Side-chain swaps in a nanobody against a BrnT family toxin

The target was a BrnT family toxin from an unclassified Mesorhizobium: MAWILRSHHSFDFANAAIRLDDSEDFGEDRLVAIGLIGTGVHVMVYVERRYAIRVISLRKATRQEITDYVENL

The starting nanobody, numbered sequentially along its chain, was: QVQLQESGGGLVQAGGSLRLSCTASGRTSSIATMGWFRQAPGKEREFVATVNWKRGTTDYADSVKGRFTISRDNAKNTVYLQMNSLKPEDTAVYYCAALVPRADIAEVEWNYWGQGTQVTVSS

Predicted structure:
């Protein structure tokens, strides 16, 4: 399976910048992690639950987000 | 690929204390959360405690809150469960677990597990 050979790229939580998204959404708090998948900076929005993590969105970082990530390393 | 190894289980009298350890190895940079579960004979596996790896925030089952404390040592890739004021109903196999989100799966349940360590609390 070709995708398995490329699936070694997981999101690097150890080196991510993580913040709580405390917007006024009713329900669950969201987390925003900026970090690496392979060599690319990505932004993950997710929710932590007792039995799971639900990924709301995952996208490549914008140029400004990459700059901010590098400067806060 | 994450591997988890528990230690610290044993036999203890009611009211006593134990400290469990779980060391992660392999691709540990991808761990978002670690935690502890337990399974007593004839019962389903149940949540005990969790700690967010980077943020350090914690959650506990109501049955252990105030008696158990989860903590982490990120430099050693290790999570601990300090169990105080132990009761016979705490007797179970305790499992360490890790949650590693995947880019291609919207919701990921705990996907890495240790082999378990027995805790026996005698009255």
């Amino acid at each position: 399976m070709a995708w398995i050979l490329r699936s070694h790229h997981s999101f690097d939580f150890a080196n991510a910048a993580i913040r709580l998204d405390d917007s006024e959404d009713f329900g669950e708090d969201r987390l925003v992690a900026i970090g690496l998948i392979g060599t690319g900076v990505h932004v993950m929005v997710y929710v932590e639950r007792r039995y799971a993590i639900r990924v709301i969105s995952l996208r490549k970082a914008t140029r400004q987000e990459i700059t901010d990530y590098v400067e806060n390393l | 690929q994450v591997q988890l190894q528990e230690s610290g289980g044993g036999l203890v009298q009611a009211g006593g204390s134990l400290r469990l350890s779980c060391t992660a190895s392999g691709r540990t940079s991808s761990i978002a959360t670690m935690g502890w579960f337990r399974q007593a004979p004839g019962k389903e596996r149940e949540f005990v405690a969790t700690v967010n790896w980077k943020r350090g925030t914690t959650d506990y089952a109501d049955s252990v809150k105030g008696r158990f404390t989860i903590s982490r040592d990120n430099a050693k890739n290790t999570v601990y469960l300090q169990m105080n004021s132990l009761k016979p109903e705490d007797t179970a196999v305790y499992y360490c677990a890790a949650l590693v989100p995947r880019a291609d799966i919207a919701e990921v349940e705990w996907n890495y597990w240790g082999q378990g360590t027995q805790v026996t609390v005698s009255s």

All structures and binding outcomes here were computed predictions, not measurements.

Trial 1, W110Q, left predicted binding about the same. In the binder's CDR3, Trp110 had rested against target Tyr51 and hydrogen-bonded to the backbone of target Arg50. Glutamine did both, which suggested that the large indole ring was dispensable. The starting design remained the incumbent.

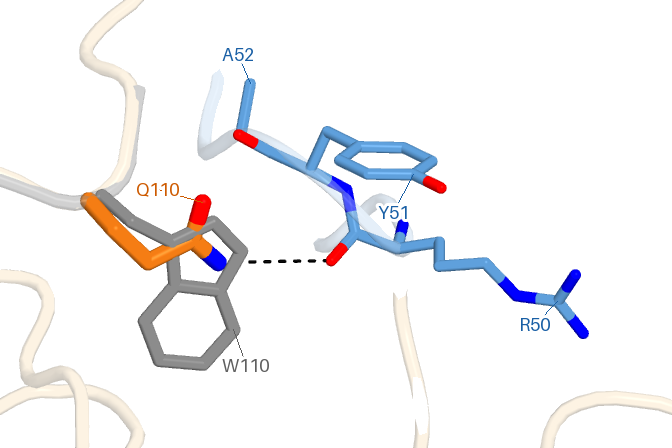
W110Q beside target Arg50, Tyr51 and Ala52, with the old side chain in gray, the new one in orange and target residues in blue. Each close-up shows one of several predicted models, with close polar atoms joined by dashes; only those that persist from model to model count as bonds in the text.

Trial 2, R27F, performed on a par with the incumbent in silico and was not kept. Arg27 in CDR1 had touched target His8 and hydrogen-bonded to its backbone, whereas phenylalanine found no lasting partner. The His8 contact therefore seemed to contribute little.

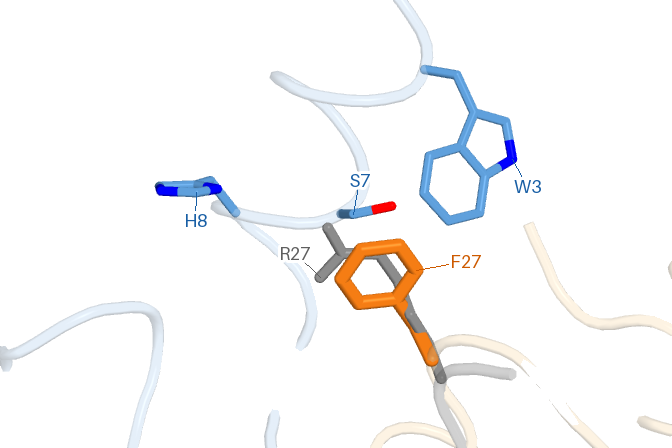
R27F with target Trp3, Ser7 and His8.

Trial 3, P101L, was predicted to weaken binding. Pro101 in CDR3 had sat against the hydrophobic side chains of target Phe13 and Ile53. Leucine kept both, reached target Met44 and hydrogen-bonded through its backbone to target Ser10. Elsewhere, binder Ser30 and Ala103 gained contacts and Arg27 lost its hydrogen bond. The mostly richer contacts did not explain the decline; perhaps the loop depended on proline's restricted backbone.

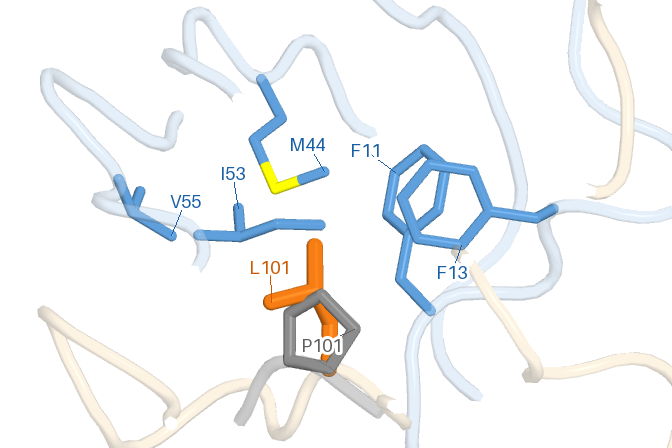
P101L among target Phe11, Phe13, Met44, Ile53 and Val55.

Trial 4, P101Y, made the design less likely to bind, by the model. With tyrosine in place of proline, the nanobody could not be placed reliably on the target, so no new contacts could be read. The bulky ring may have fitted poorly beside target Phe13 and Ile53.

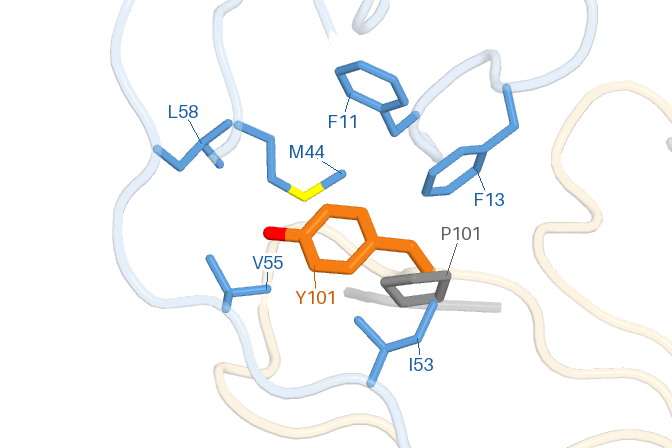
P101Y with target residues including Phe13, Met44, Ile53 and Leu58.

Trial 5, I31V, made no appreciable difference to predicted binding. Isoleucine and valine at this CDR1 position both only grazed target Phe13, so shortening the side chain probably removed little from the interface. Ile31 stayed.

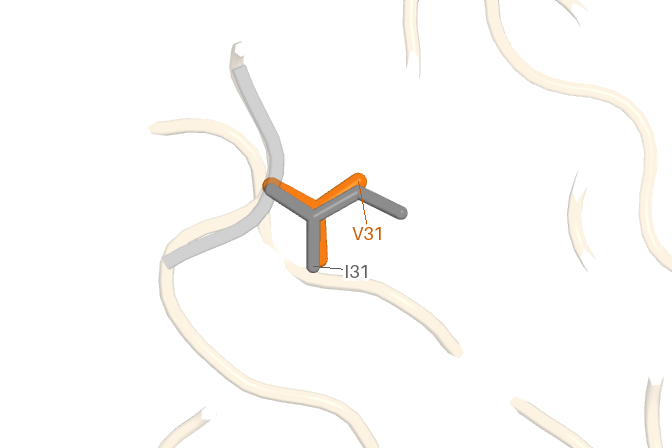
I31V, with no target residue near enough to be drawn.

Trial 6, L99I, roughly matched the incumbent in silico without replacing it. Leu99 in CDR3 had packed against target Ala52 and Ile53, and its equally hydrophobic isomer did the same. Binder Ser30 gained a hydrogen bond to the backbone of target Phe11, as it had with W110Q, again without evident benefit.

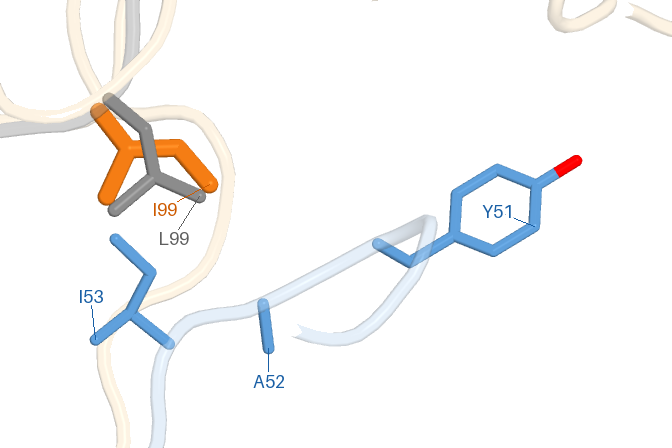
L99I next to target Tyr51, Ala52 and Ile53.

Trial 7, L99F, was predicted to weaken binding greatly. Leucine's fit against target Ala52 and Ile53 gave way to a complex with no dependable arrangement. Since isoleucine had been tolerated, a plausible reading was that the site accepted a branched aliphatic group but lacked room for a rigid aromatic ring.

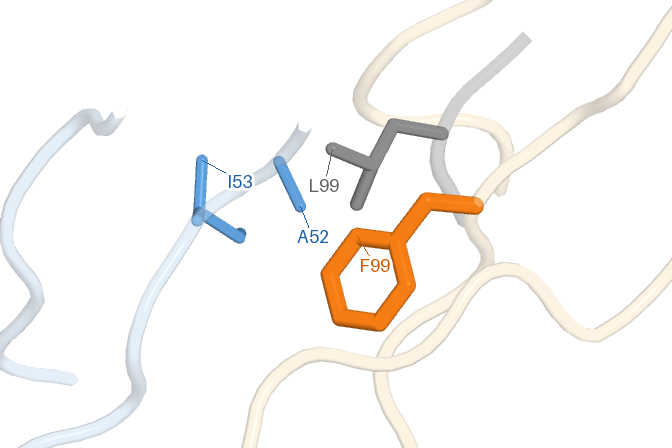
L99F beside target Ala52 and Ile53.

Trial 8, A106S, left the design about as likely to bind, by the model, and was set aside. Ala106 in CDR3 had hydrogen-bonded to target Val55, backbone to backbone. Serine preserved that bond, as might be expected of a contact that did not involve the side chain.

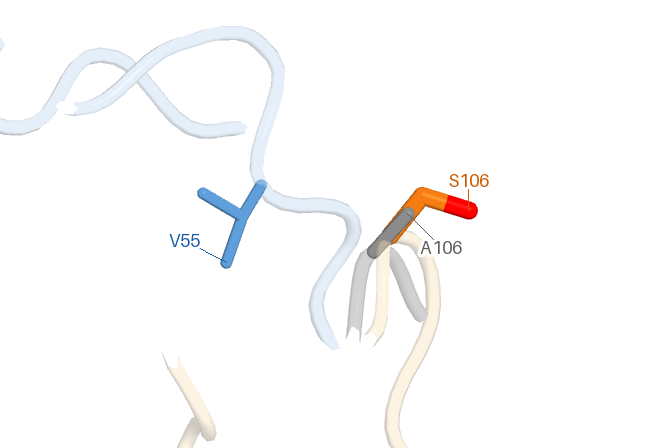
A106S alongside target Val55.

Trial 9, T33R, was predicted to strengthen binding. Thr33 in CDR1 had offered only a hydrogen bond to target Glu48. Arginine formed a salt bridge with that glutamate, lay against it and target Ile53, and hydrogen-bonded to the backbones of target Arg49 and Ala52. Its length and its positively charged, donor-rich tip probably let it reach oxygens that threonine could not. The T33R design became the incumbent.

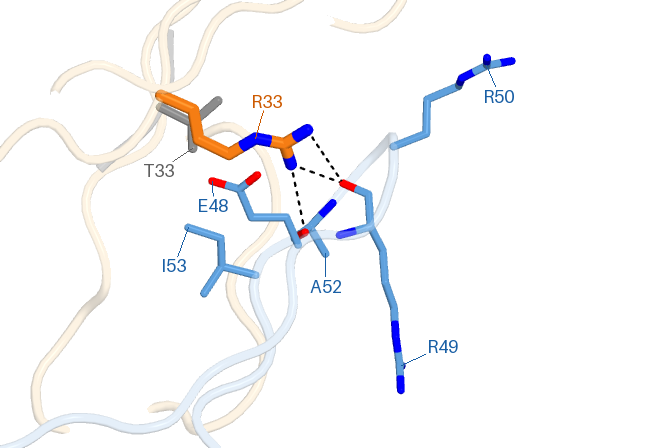
T33R with target Glu48, Arg49, Arg50, Ala52 and Ile53.

Trial 10, D59Y, underperformed the new incumbent by a wide margin in silico. Asp59 in CDR2 had formed a salt bridge with target Arg50, and the tyrosine variant yielded no trustworthy binding geometry. Loss of the negative charge was a likely cause, although the added bulk could also have mattered.

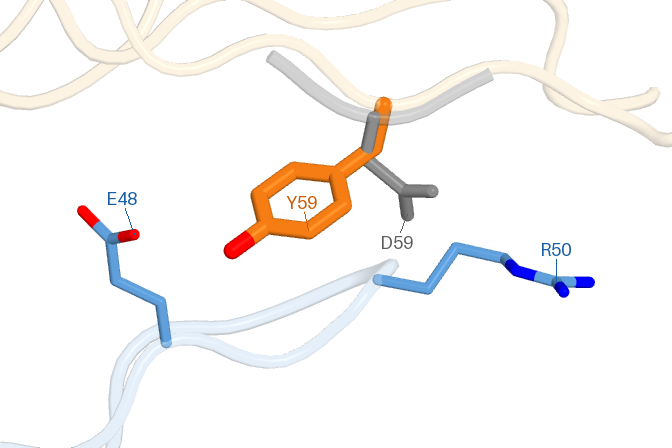
D59Y near target Glu48 and Arg50.

Trial 11, W53S, made the design more likely to bind, by the model. Neither tryptophan nor serine at this CDR2 position held a stable contact with the target, so the contacts did not account for the gain. A small polar residue may simply have suited the loop better. The incumbent now carried T33R+W53S.

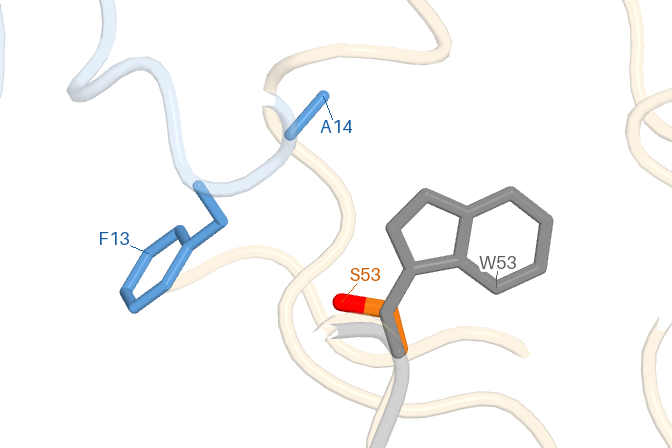
W53S with target Phe13 and Ala14.

Trial 12, P101I, underperformed in silico. Isoleucine retained proline's packing against target Phe13 and Ile53, added target Met44 and made a main-chain hydrogen bond with target Phe11, while binder Glu107 lost touch with target Arg54. As with leucine, extra local contact did not make up for replacing proline.

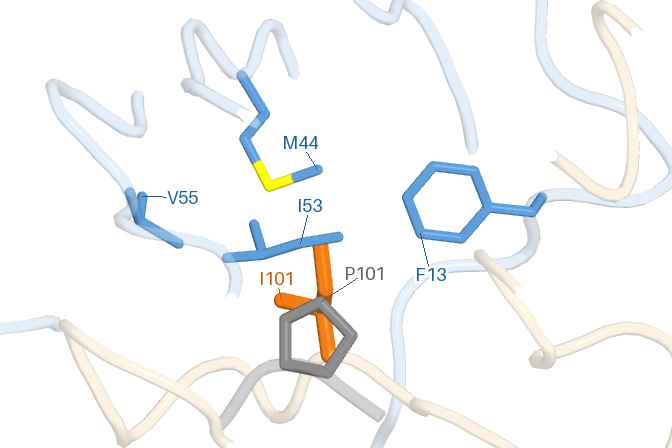
P101I among target Phe13, Met44, Ile53 and Val55.

Trial 13, R33F, made binding far less likely, by the model. Phenylalanine lay against target Glu48 and Ile53, as arginine had, but could not hydrogen-bond to the backbones of target Arg49 and Ala52. Arg33 no longer showed its salt bridge in this incumbent, so the comparison pointed to those backbone bonds as an important part of its value.

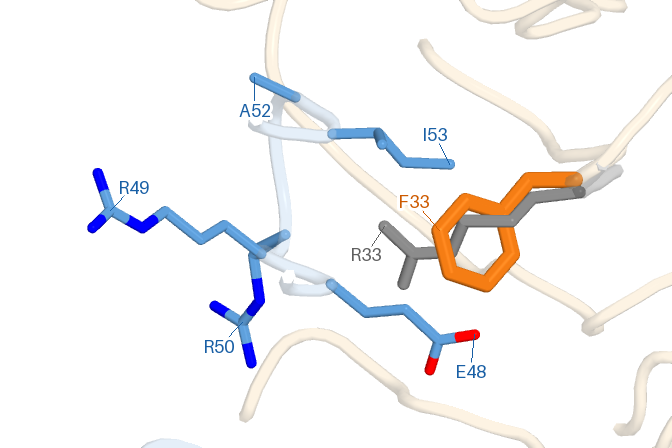
R33F beside target Glu48, Arg49, Arg50, Ala52 and Ile53.

Trial 14, P101F, was predicted to weaken binding. The ring kept target Phe13 and spread onto Phe11, Met44 and Val55, but gave up proline's contact with target Ile53. Although new hydrogen bonds formed to target Ser10 and Phe11, binder Arg33 lost its bond to the backbone of target Ala52. The larger residue may have shifted neighboring parts of the interface.

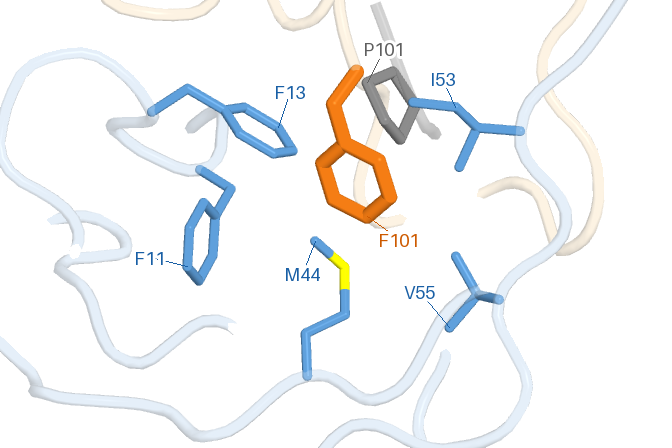
P101F with target Phe11, Phe13, Met44, Ile53 and Val55.

Trial 15 repeated A106S on the T33R+W53S incumbent, and predicted binding again held level. The main-chain bond with target Val55 persisted, and the backbone of binder framework residue Phe47 gained a hydrogen bond to target Tyr51 to no apparent advantage. Alanine was retained.

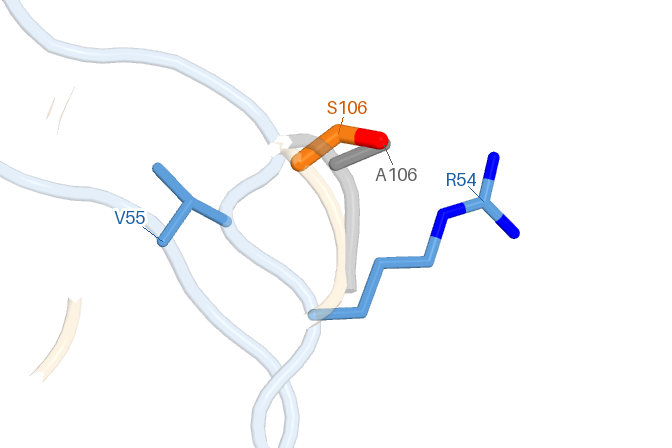
A106S next to target Arg54 and Val55.

Trial 16, N52Y, outperformed the incumbent in silico. Asn52 in CDR2 had hydrogen-bonded to target Glu48. Tyrosine leaned against that glutamate instead, and neighboring binder Ser53 took up hydrogen bonding to it through both backbone and side chain. Binder Lys54 gained contact with target Leu20 and released the backbone of target Ala14, while binder Arg33 lost its packing against target Glu48 and Ile53. The benefit plausibly came from this reorganization around Glu48, and N52Y joined the incumbent.

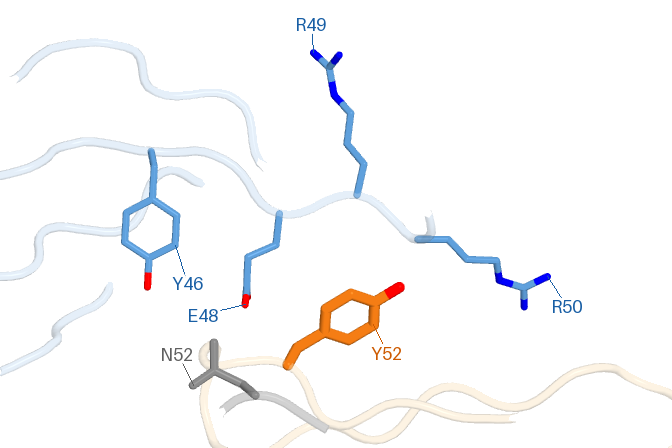
N52Y with target Tyr46, Glu48, Arg49 and Arg50.

Trial 17 applied P101I to the T33R+N52Y+W53S incumbent, and the swap was again predicted to weaken binding. Isoleucine added target Met44 to proline's contacts with Phe13 and Ile53, but binder Arg33 lost its hydrogen bond to the backbone of target Ala52. The preference for proline had survived the changes in CDR2.

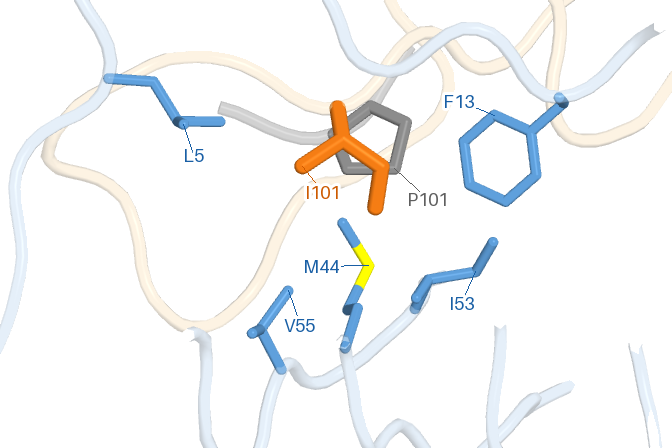
P101I near target Leu5, Phe13, Met44, Ile53 and Val55.

Trial 18, K54F, came out about even in silico. Lys54 in CDR2 had by now touched target Leu20, formed a salt bridge with target Asp29 and hydrogen-bonded through its backbone to target Glu48. Phenylalanine instead covered target Ile18, Arg19, Leu20 and Leu31, and binder Arg33 regained its salt bridge with Glu48. These gains, largely hydrophobic, apparently balanced the lost polar contacts. Lysine stayed.

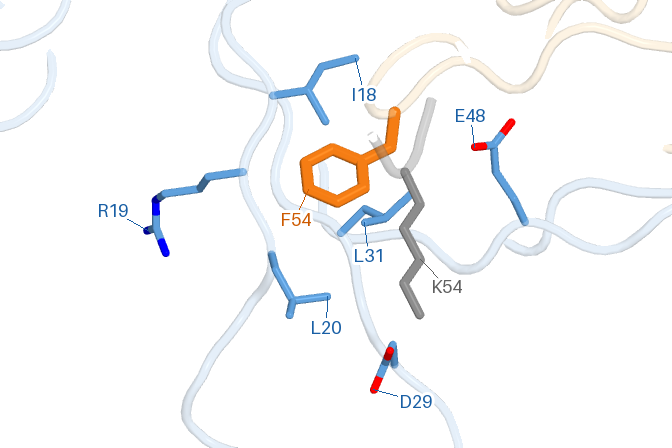
K54F among target Ile18, Arg19, Leu20, Asp29, Leu31 and Glu48.

Trial 19, L99T, left the design less likely to bind, by the model. The smaller, more polar threonine kept leucine's contact with target Ile53 but not with Ala52. Binder Arg33 also lost its hydrogen bond to Ala52, and binder Ser53 its bonds to target Glu48. New packing elsewhere, on target Ile18 and Ile53, did not compensate. Threonine probably underfilled a site that leucine and isoleucine fitted and phenylalanine crowded.

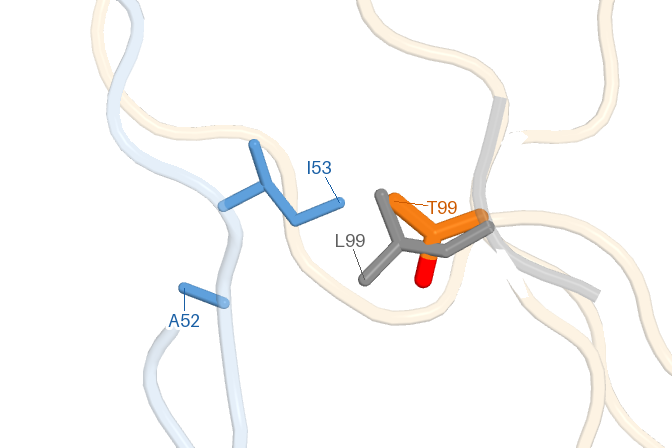
L99T beside target Ala52 and Ile53.

The best design overall carried T33R+N52Y+W53S. By the model, it was far more likely to bind than the starting nanobody, and its interface was predicted with confidence.

Its sequence was: QVQLQESGGGLVQAGGSLRLSCTASGRTSSIARMGWFRQAPGKEREFVATVYSKRGTTDYADSVKGRFTISRDNAKNTVYLQMNSLKPEDTAVYYCAALVPRADIAEVEWNYWGQGTQVTVSS

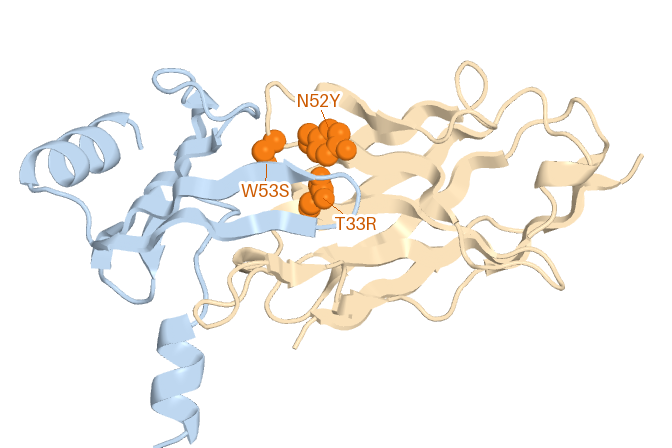
The whole final complex, with the target in pale blue, the binder in pale orange and the side chains of T33R+N52Y+W53S as orange spheres.

Taken together, the predictions favored a binder that engaged both the backbone and the side chains of the target's strands and turn from Glu48 to Val55. On the polar side, they favored arginine at binder position 33, donating hydrogen bonds to the backbones of target Arg49 and Ala52, and aspartate at 59, opposite target Arg50. Around target Glu48, they preferred tyrosine at binder position 52 with a small, hydrogen-bonding serine at 53.

For hydrophobic packing, the predictions favored fit over size: leucine or isoleucine at binder position 99 against target Ala52 and Ile53, and proline at 101 against target Phe13 and Ile53. Other modelled contacts persisted but were never tested by a swap. These included binder Phe37 and Phe47 against target Tyr51, the salt bridge from binder Glu107 to target Arg49, and main-chain bonds from binder Ser29 to target Phe13 and Ala14 and from binder Val108 to target Ile53.

Binder positions 27, 31, 54, 106 and 110 tolerated the alternatives tried. The changes to avoid, by the model, were phenylalanine at 33 or 99 and tyrosine at 59 above all, followed by threonine at 99 and larger residues in place of Pro101, even those that touched more of the target.